A nanobody against an HPt domain-containing protein from Rhodobacterales

Target sequence: MAPVERPAMNTAQIETLCCDLGPNAAEDVVCRAMEELAQRLCIIQRQASAGPQEDMHKGLKALAAIADQIGLCTLSRVAHDVMTCIEYGDRVAEAATLARLTRTGERSLTELWDISAFSL

Starting nanobody (the binder), numbered sequentially along the chain: QVQLQESGGGLVQPGGSLRLSCAASGFTVITKVVGWFRQAPGKEREFVAASAAMVGRTNYADSVKGRFTISTDNAKNTVYLQMNSLNSGDTAVYYCAAGRLLNLRGFRNQDRLYWGQGTQVTVSS

This is the structural model for those sequences.
């Protein structure tokens, strides 16, 4: 079976939120983060097609920070990889890594969505 | 600030089709669960369909599975409900609703949703 990239998640970070805040407040934090990630993925996809690279870099930085907040480790790492491609001016690697970001982002949100039935 | 505007309702014969539209403002539809409920005269509002487009998930009430299709046009910030093979049991006011990007079970909790004004669908023989 050929492996499909599986986003790593730090589920302990979500458990820590539940312990620290209680399950209702933790649900609100996770929900807001999911919605913000979805919005930023949409914006970055548009910016990759037609927008300034500076705006995309800022959006990637914000996306990585949100992913870190809720333990989406692979998503955060891929966002940083895109930022590195932008900083080095490597347009070919940027395009490839941006496609990876989109796929990783969608899978990360889907996986978090699927487990939210237990915590949220 | 969040607003939902339904359109596309009307009178249709049994077996006919209609497409409802729900234009959203104040948020991006892909960042929420967006869907449809309906309320027939004298009955409680019931779930019809919902979409979490960013995560590629849809859910339908059993009474409409195979006949109705929910879809999203992100460029127009609009959610559609394609209704085929309509029957008299589908006569109702159809409401667009939006909720947090949680699993679709949470969408069925009507207390946490934003609502549109509704559009009438009448299926008459």
């Amino acid at each position: 079976m050929a492996p499909v990239e599986r986003p790593a998640m730090n589920t302990a970070q979500i458990e820590t939120l539940c312990c620290d805040l209680g399950p209702n407040a933790a649900e609100d934090v996770v929900c807001r983060a999911m919605e913000e990630l979805a919005q930023r993925l949409c914006i970055i996809q548009r910016q990759a097609s037609a927008g300034p690279q500076e705006d995309m870099h800022k959006g990637l930085k914000a996306l990585a920070a949100i992913a870190d907040q809720i333990g989406l480790c692979t998503l955060s790492r891929v966002a940083h990889d895109v930022m590195t491609c932008i900083e080095y001016g490597d347009r070919v690697a940027e395009a490839a890594t941006l496609a990876r970001l989109t796929r990783t982002g969608e899978r990360s949100l889907t996986e978090l969505w699927d487990i939210s039935a237990f915590s949220l | 600030q969040v607003q939902l505007q339904e359109s596309g309702g009307g009178l249709v014969q049994p077996g006919g089709s209609l497409r409802l539209s729900c234009a959203a403002s104040g948020f991006t539809v892909i960042t929420k669960v967006v869907g449809w409920f309906r309320q027939a005269p004298g009955k409680e509002r019931e779930f019809v369909a919902a979409s979490a487009a960013m995560v590629g998930r849809t859910n339908y009430a059993d009474s409409v599975k195979g006949r109705f299709t929910i879809s999203t046009d992100n460029a127009k910030n609009t959610v559609y409900l394609q209704m085929n093979s309509l029957n008299s049991g589908d006569t109702a006011v159809y409401y667009c609703a939006a909720g947090r990007l949680l699993n679709l079970r949470g969408f069925r909790n009507q207390d946490r949703l934003y609502w549109g004004q509704g559009t009438q669908v009448t299926v008459s023989s």

All structures and binding outcomes here are computed rather than measured.

The first mutant, Ile30 to Arg with Leu104 to Pro, is predicted to be an improved binder. The starting design has no reliable docking position. Now Arg30 in CDR1 forms a salt bridge with target Glu106, and Pro104 in CDR3 rests on target Phe118. Either mutation could be responsible, and both are kept.

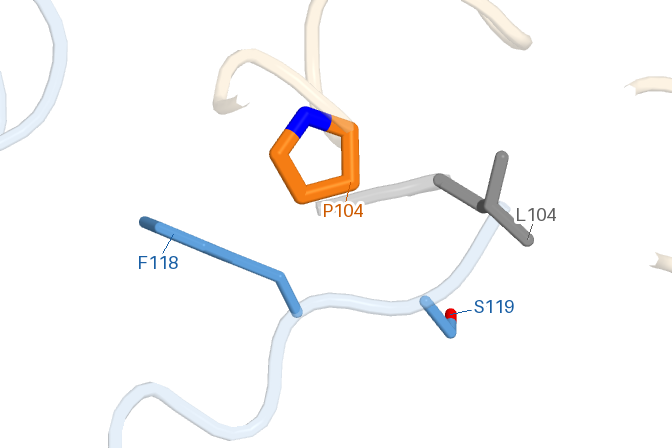
Leu104 to Pro near target Phe118 and Ser119, with the old side chain overlaid in gray, the new one in orange and target residues in blue. Dashes in these pictures mark polar contacts in a single prediction; the discussion ignores those that don't recur across predictions.

Swapped into the best design so far, Leu102 to Gly greatly boosts predicted binding. This CDR3 leucine touched target Cys31, Met34, Trp113 and Phe118, whereas glycine makes a backbone hydrogen bond to target Glu35. Shedding the side chain may let the loop settle closer. Gly102 is kept.

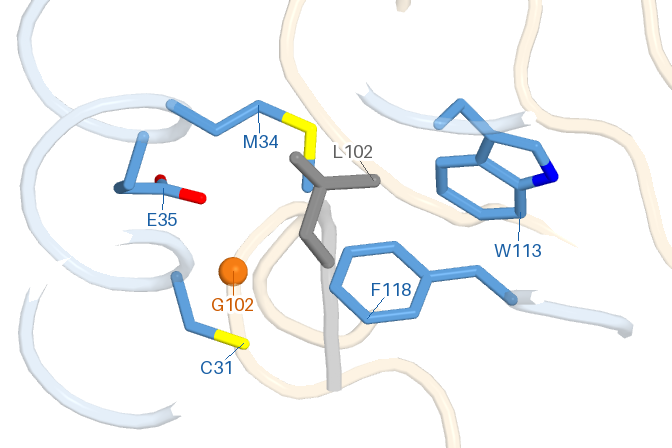
Leu102 to Gly, with target Cys31, Met34, Glu35, Trp113 and Phe118.

The binder bearing Pro104 to Arg and Arg108 to Leu is predicted to underperform the best design so far. Position 104 trades target Phe118 for Trp113. In CDR3, Arg108 lay against the target's last residue, Leu120, and hydrogen-bonded to its backbone, but leucine makes no lasting contact. A looser hold on this tail may explain why the pair is dropped.

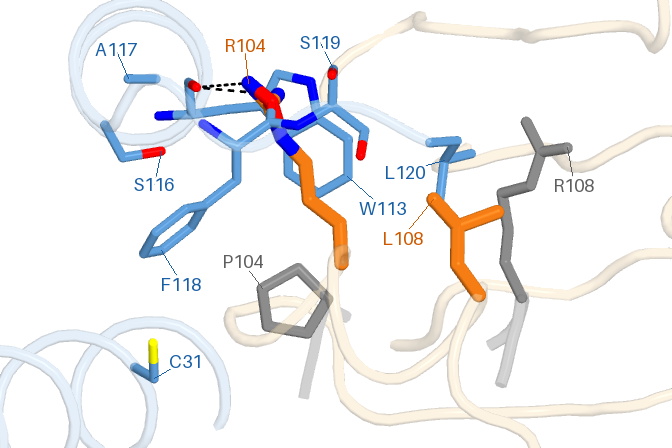
Pro104 to Arg and Arg108 to Leu, with target Trp113, Phe118 and Leu120.

When Arg100 to Lys and Leu101 to Arg are introduced into CDR3, predicted binding is greatly weakened. Position 100 loses contact with target Glu35. Leu101 packed on target Trp113 and bonded through its backbone to Glu35, while Arg101 lies against target Arg32, where like charges probably repel. Neither is kept.

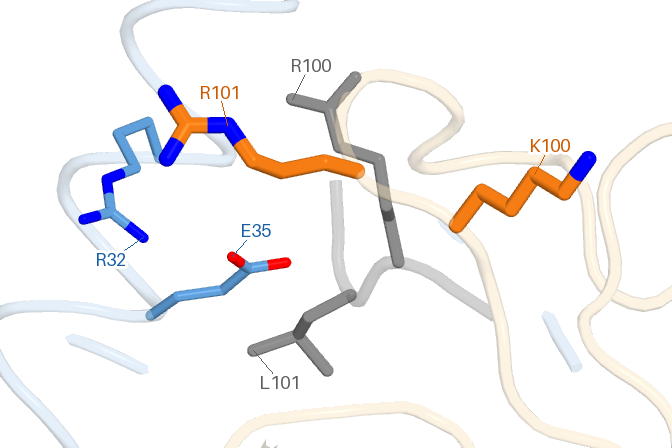
Arg100 to Lys and Leu101 to Arg, overlaid near target Arg32 and Glu35.

Arg57 to Glu with Pro104 to Asn is highly unfavorable for predicted binding, and is discarded. Arg57 in CDR2 lay on target Trp113 and paired with target Asp114, and Pro104 covered target Phe118. The mutant has no reliable position. Glutamate could repel Asp114, though the loss of proline may also matter.

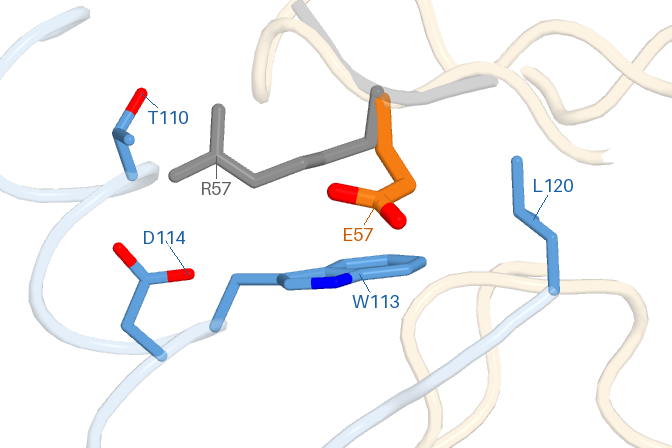
Arg57 to Glu, overlaid on the earlier pose near target Trp113 and Asp114.

The mutant with Val55 to Leu and Leu101 to Pro behaves as a severely compromised binder in the prediction. Val55 in CDR2 nestled against target Leu109, Thr110 and Trp113. Leucine may be too long there, and proline at 101 lacks a backbone NH to offer target Glu35. No convincing complex forms, and both are dropped.

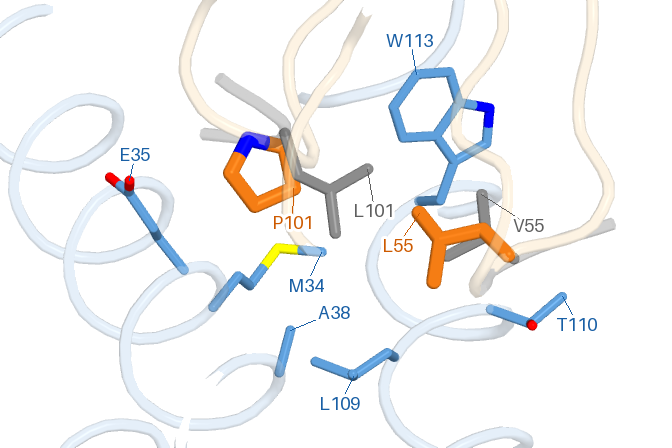
Val55 to Leu and Leu101 to Pro, with target Glu35, Leu109, Thr110 and Trp113.

On its own, Val55 to His severely impairs predicted binding, leaving the placement uncertain. The patch formed by target Leu109, Thr110 and Trp113 seems to suit a compact nonpolar side chain better than a larger, polar ring. Valine stays.

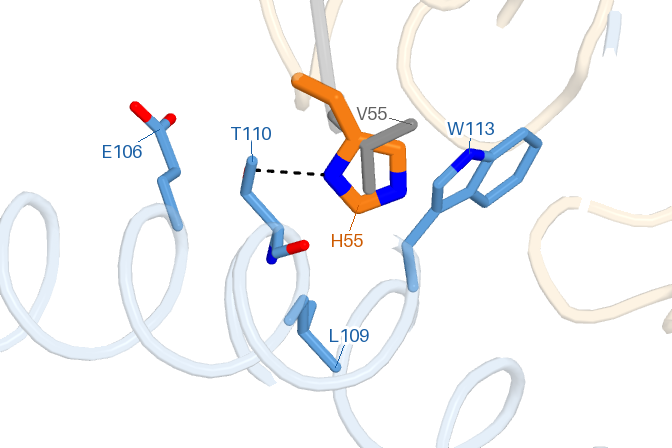
Val55 to His, with target Leu109, Thr110 and Trp113.

The binder bearing Met54 to Ile is predicted to perform like the best design so far. This CDR2 position keeps its contacts with target Ala38 and Leu109 and loses one with Glu106, suggesting that the nonpolar packing is what counts. With no gain, methionine stays.

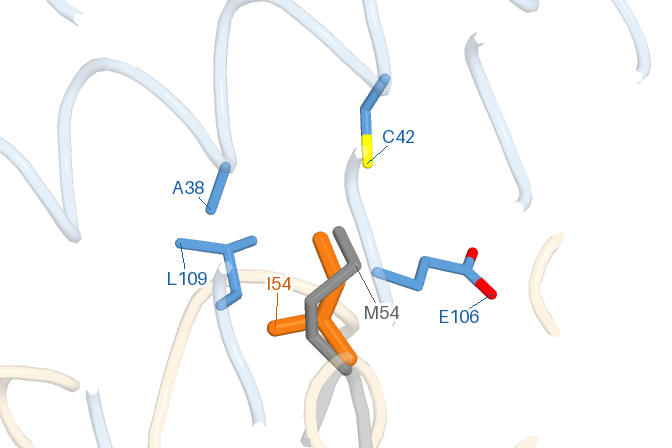
Met54 to Ile, with target Ala38, Glu106 and Leu109.

When Arg57 to Tyr and Gly102 to Ile are introduced, predicted binding is much weaker. Tyrosine still touches target Trp113 but cannot form the salt bridge to Asp114. Ile102 meets target Cys31 and gives up the backbone bond to Glu35, and several contacts with target Leu120 vanish. Both mutations plausibly hurt, and neither is kept.

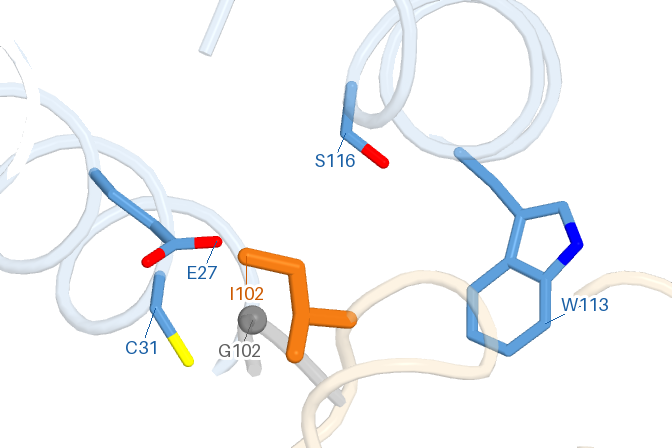
Gly102 to Ile, overlaid near target Cys31 and Trp113.

Arg30 to Tyr is about neutral for predicted binding. A hydrogen bond to target Glu106 replaces the salt bridge, so a long hydrogen-bond donor apparently serves here without a charge. Arginine is retained.

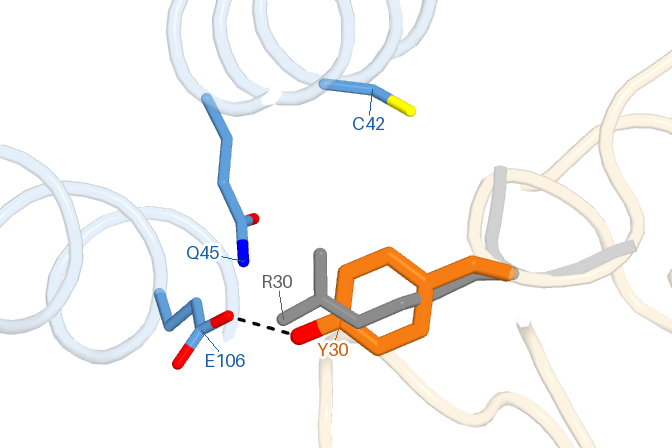
Arg30 to Tyr, with target Cys42, Gln45 and Glu106.

The mutant with Arg30 to Met and Val55 to Ser is modelled as a far poorer binder, with no dependable position. Methionine cannot pair with target Glu106, and serine offers little nonpolar surface to target Leu109, Thr110 and Trp113. Their effects cannot be separated, and both are dropped.

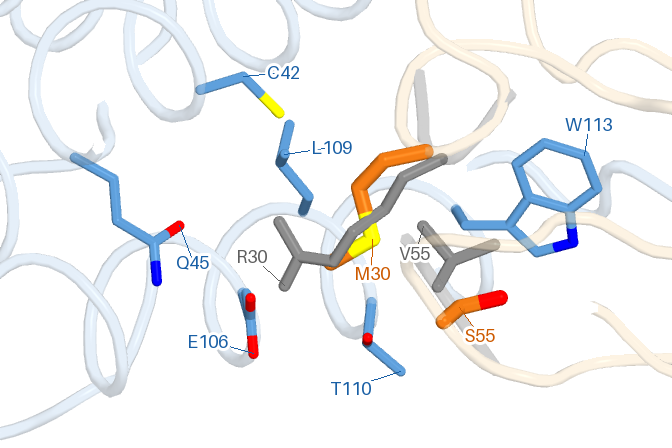
Arg30 to Met and Val55 to Ser, overlaid on the earlier pose near target Glu106, Leu109, Thr110 and Trp113.

Swapped into CDR2, Ser51 to Glu and Arg57 to Phe sharply impair predicted binding and are not kept. Ser51 only grazed target Leu120, and glutamate finds no steady partner. Phe57 touches target Trp113 and Leu120, but the Asp114 salt bridge is gone. As with tyrosine, aromatic packing may not make up for the charge, though Glu51 could share the blame.

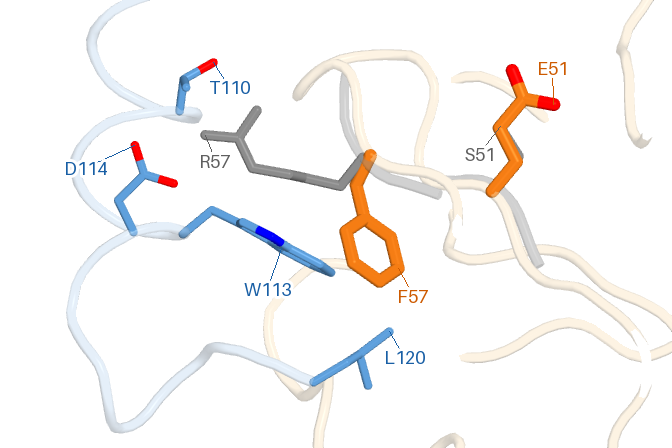
Ser51 to Glu and Arg57 to Phe, with target Trp113, Asp114 and Leu120.

The binder bearing Pro104 to Tyr is predicted to underperform the best design so far. Tyrosine scarcely reaches target Phe118, and binder Gly102 loses its bond to target Glu35. Proline, which stays, probably helps shape the loop as well as packing against the target.

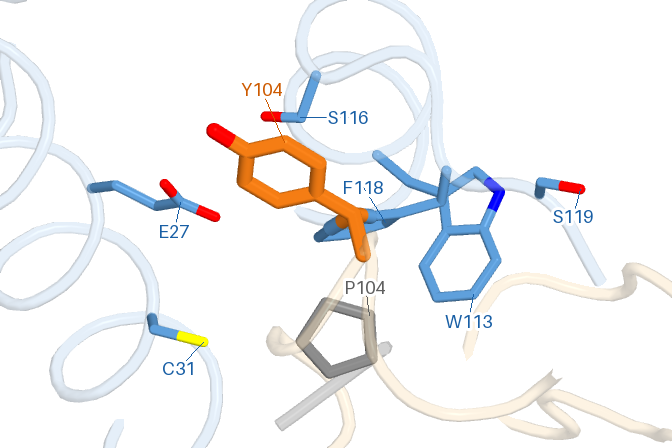
Pro104 to Tyr, with target Trp113, Phe118 and Ser119.

When Arg30 to Ser and Leu101 to Glu are introduced, predicted binding is greatly weakened and no reliable complex emerges. Serine is probably too short to reach target Glu106, while glutamate replaces leucine's nonpolar contact with target Trp113 by a negative charge near target Glu35. Both are discarded.

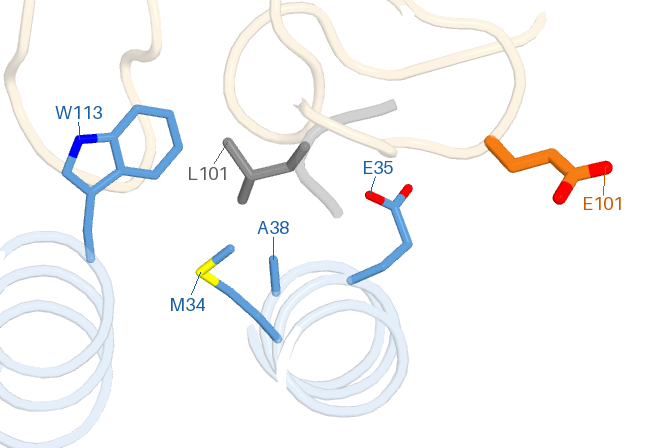
Leu101 to Glu, overlaid on the earlier pose near target Glu35 and Trp113.

Val55 to Trp with Asn59 to Ile is strongly unfavorable for predicted binding, again leaving the placement uncertain. Tryptophan may crowd valine's site on target Leu109, Thr110 and Trp113. Asn59 in CDR2 hydrogen-bonded to the backbone of target Leu120, which an isoleucine side chain cannot do. Neither is kept.

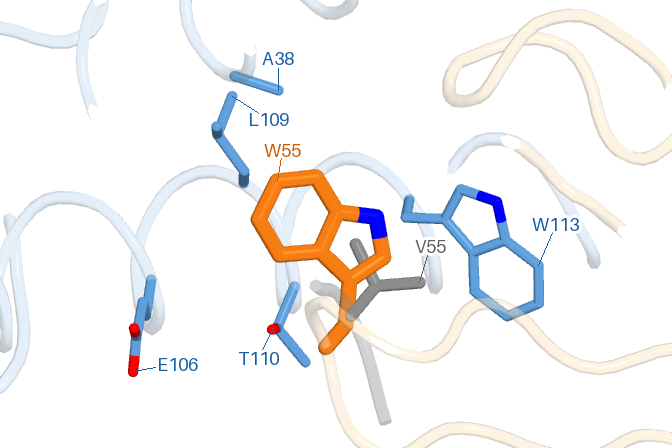
Val55 to Trp, with target Leu109, Thr110 and Trp113.

Arg100 to Lys alone gives a binder predicted to be equivalent to the best design so far, so arginine stays. Lysine keeps both the positive charge and the contact with target Glu35. This points to Leu101 to Arg as the main problem when the two came together.

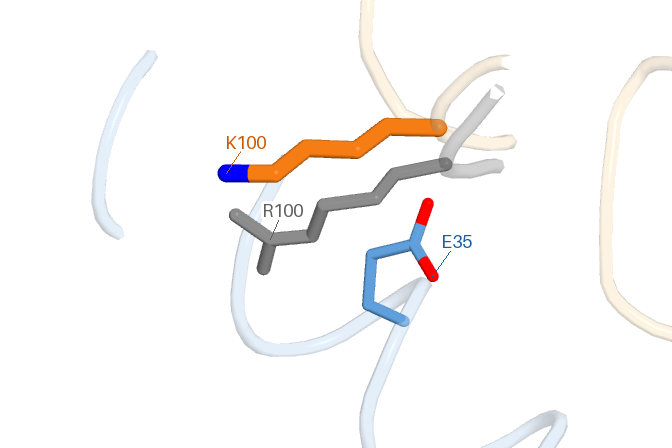
Arg100 to Lys, with target Glu35.

Swapped into CDR1, Thr28 to Asp and Val33 to Ala boost predicted binding. Threonine only brushed target Arg46, whereas aspartate forms a salt bridge with it and touches target Cys42. Alanine largely withdraws from target Leu120, and binder Phe107 now packs there. The new charge pair is a plausible cause, but neither mutation is tested alone. Both are kept.

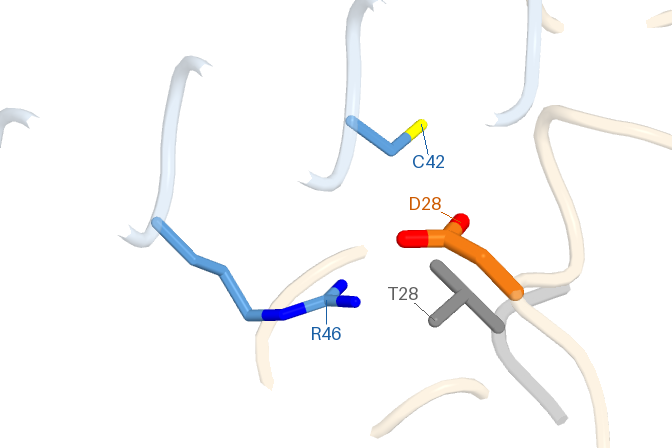
Thr28 to Asp, with target Cys42 and Arg46.

This last mutant is the best design overall, with a confidently modelled interface and far better predicted binding than the start. It carries Thr28 to Asp, Ile30 to Arg, Val33 to Ala, Leu102 to Gly and Leu104 to Pro.

Final sequence: QVQLQESGGGLVQPGGSLRLSCAASGFDVRTKAVGWFRQAPGKEREFVAASAAMVGRTNYADSVKGRFTISTDNAKNTVYLQMNSLNSGDTAVYYCAAGRLGNPRGFRNQDRLYWGQGTQVTVSS

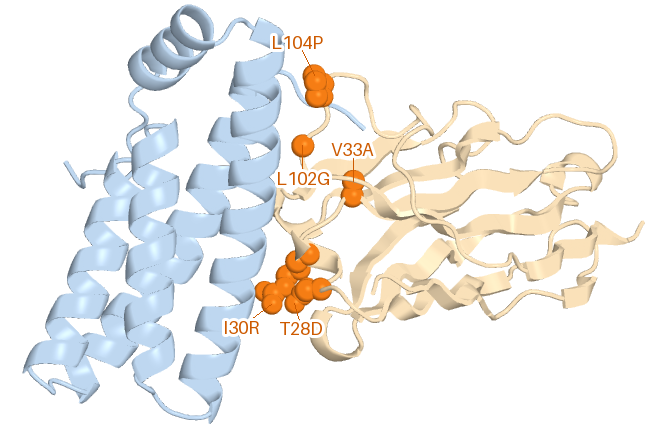
The final complex, with the target in pale blue, the binder in pale orange and the side chains that differ from the start as orange spheres.

For this target, the predictions favor a nonpolar center ringed by polar partners. In the center, binder position 55 suits a compact valine against target Leu109, Thr110 and Trp113, and position 54 takes methionine or isoleucine against target Ala38 and Leu109. CDR3 does best with Leu101, which finally packs on target Met34 and bonds through its backbone to Glu35 and Trp113, with a tiny glycine at 102, and with Pro104 on target Phe118. Binder Ala50, Ala52, Asn59 and Phe107 hold the target's tail at Leu120.

At the rim, the predictions favor binder Arg57 opposite target Asp114, binder Asp28 opposite target Arg46, and binder Lys32 opposite target Glu35. Binder position 30 accepts arginine or tyrosine, and its arginine ends up bonded to target Gln45. Position 100 accepts arginine or lysine, and its arginine ends up paired with the target's Asp28.

The clearest things to avoid are histidine at binder position 55, leucine at 102 and tyrosine at 104. Mostly from paired mutations, the predictions also disfavor other replacements for Val55, a charge or proline at 101, removing the positive charge at 57, and giving up hydrogen bonds to the target's tail.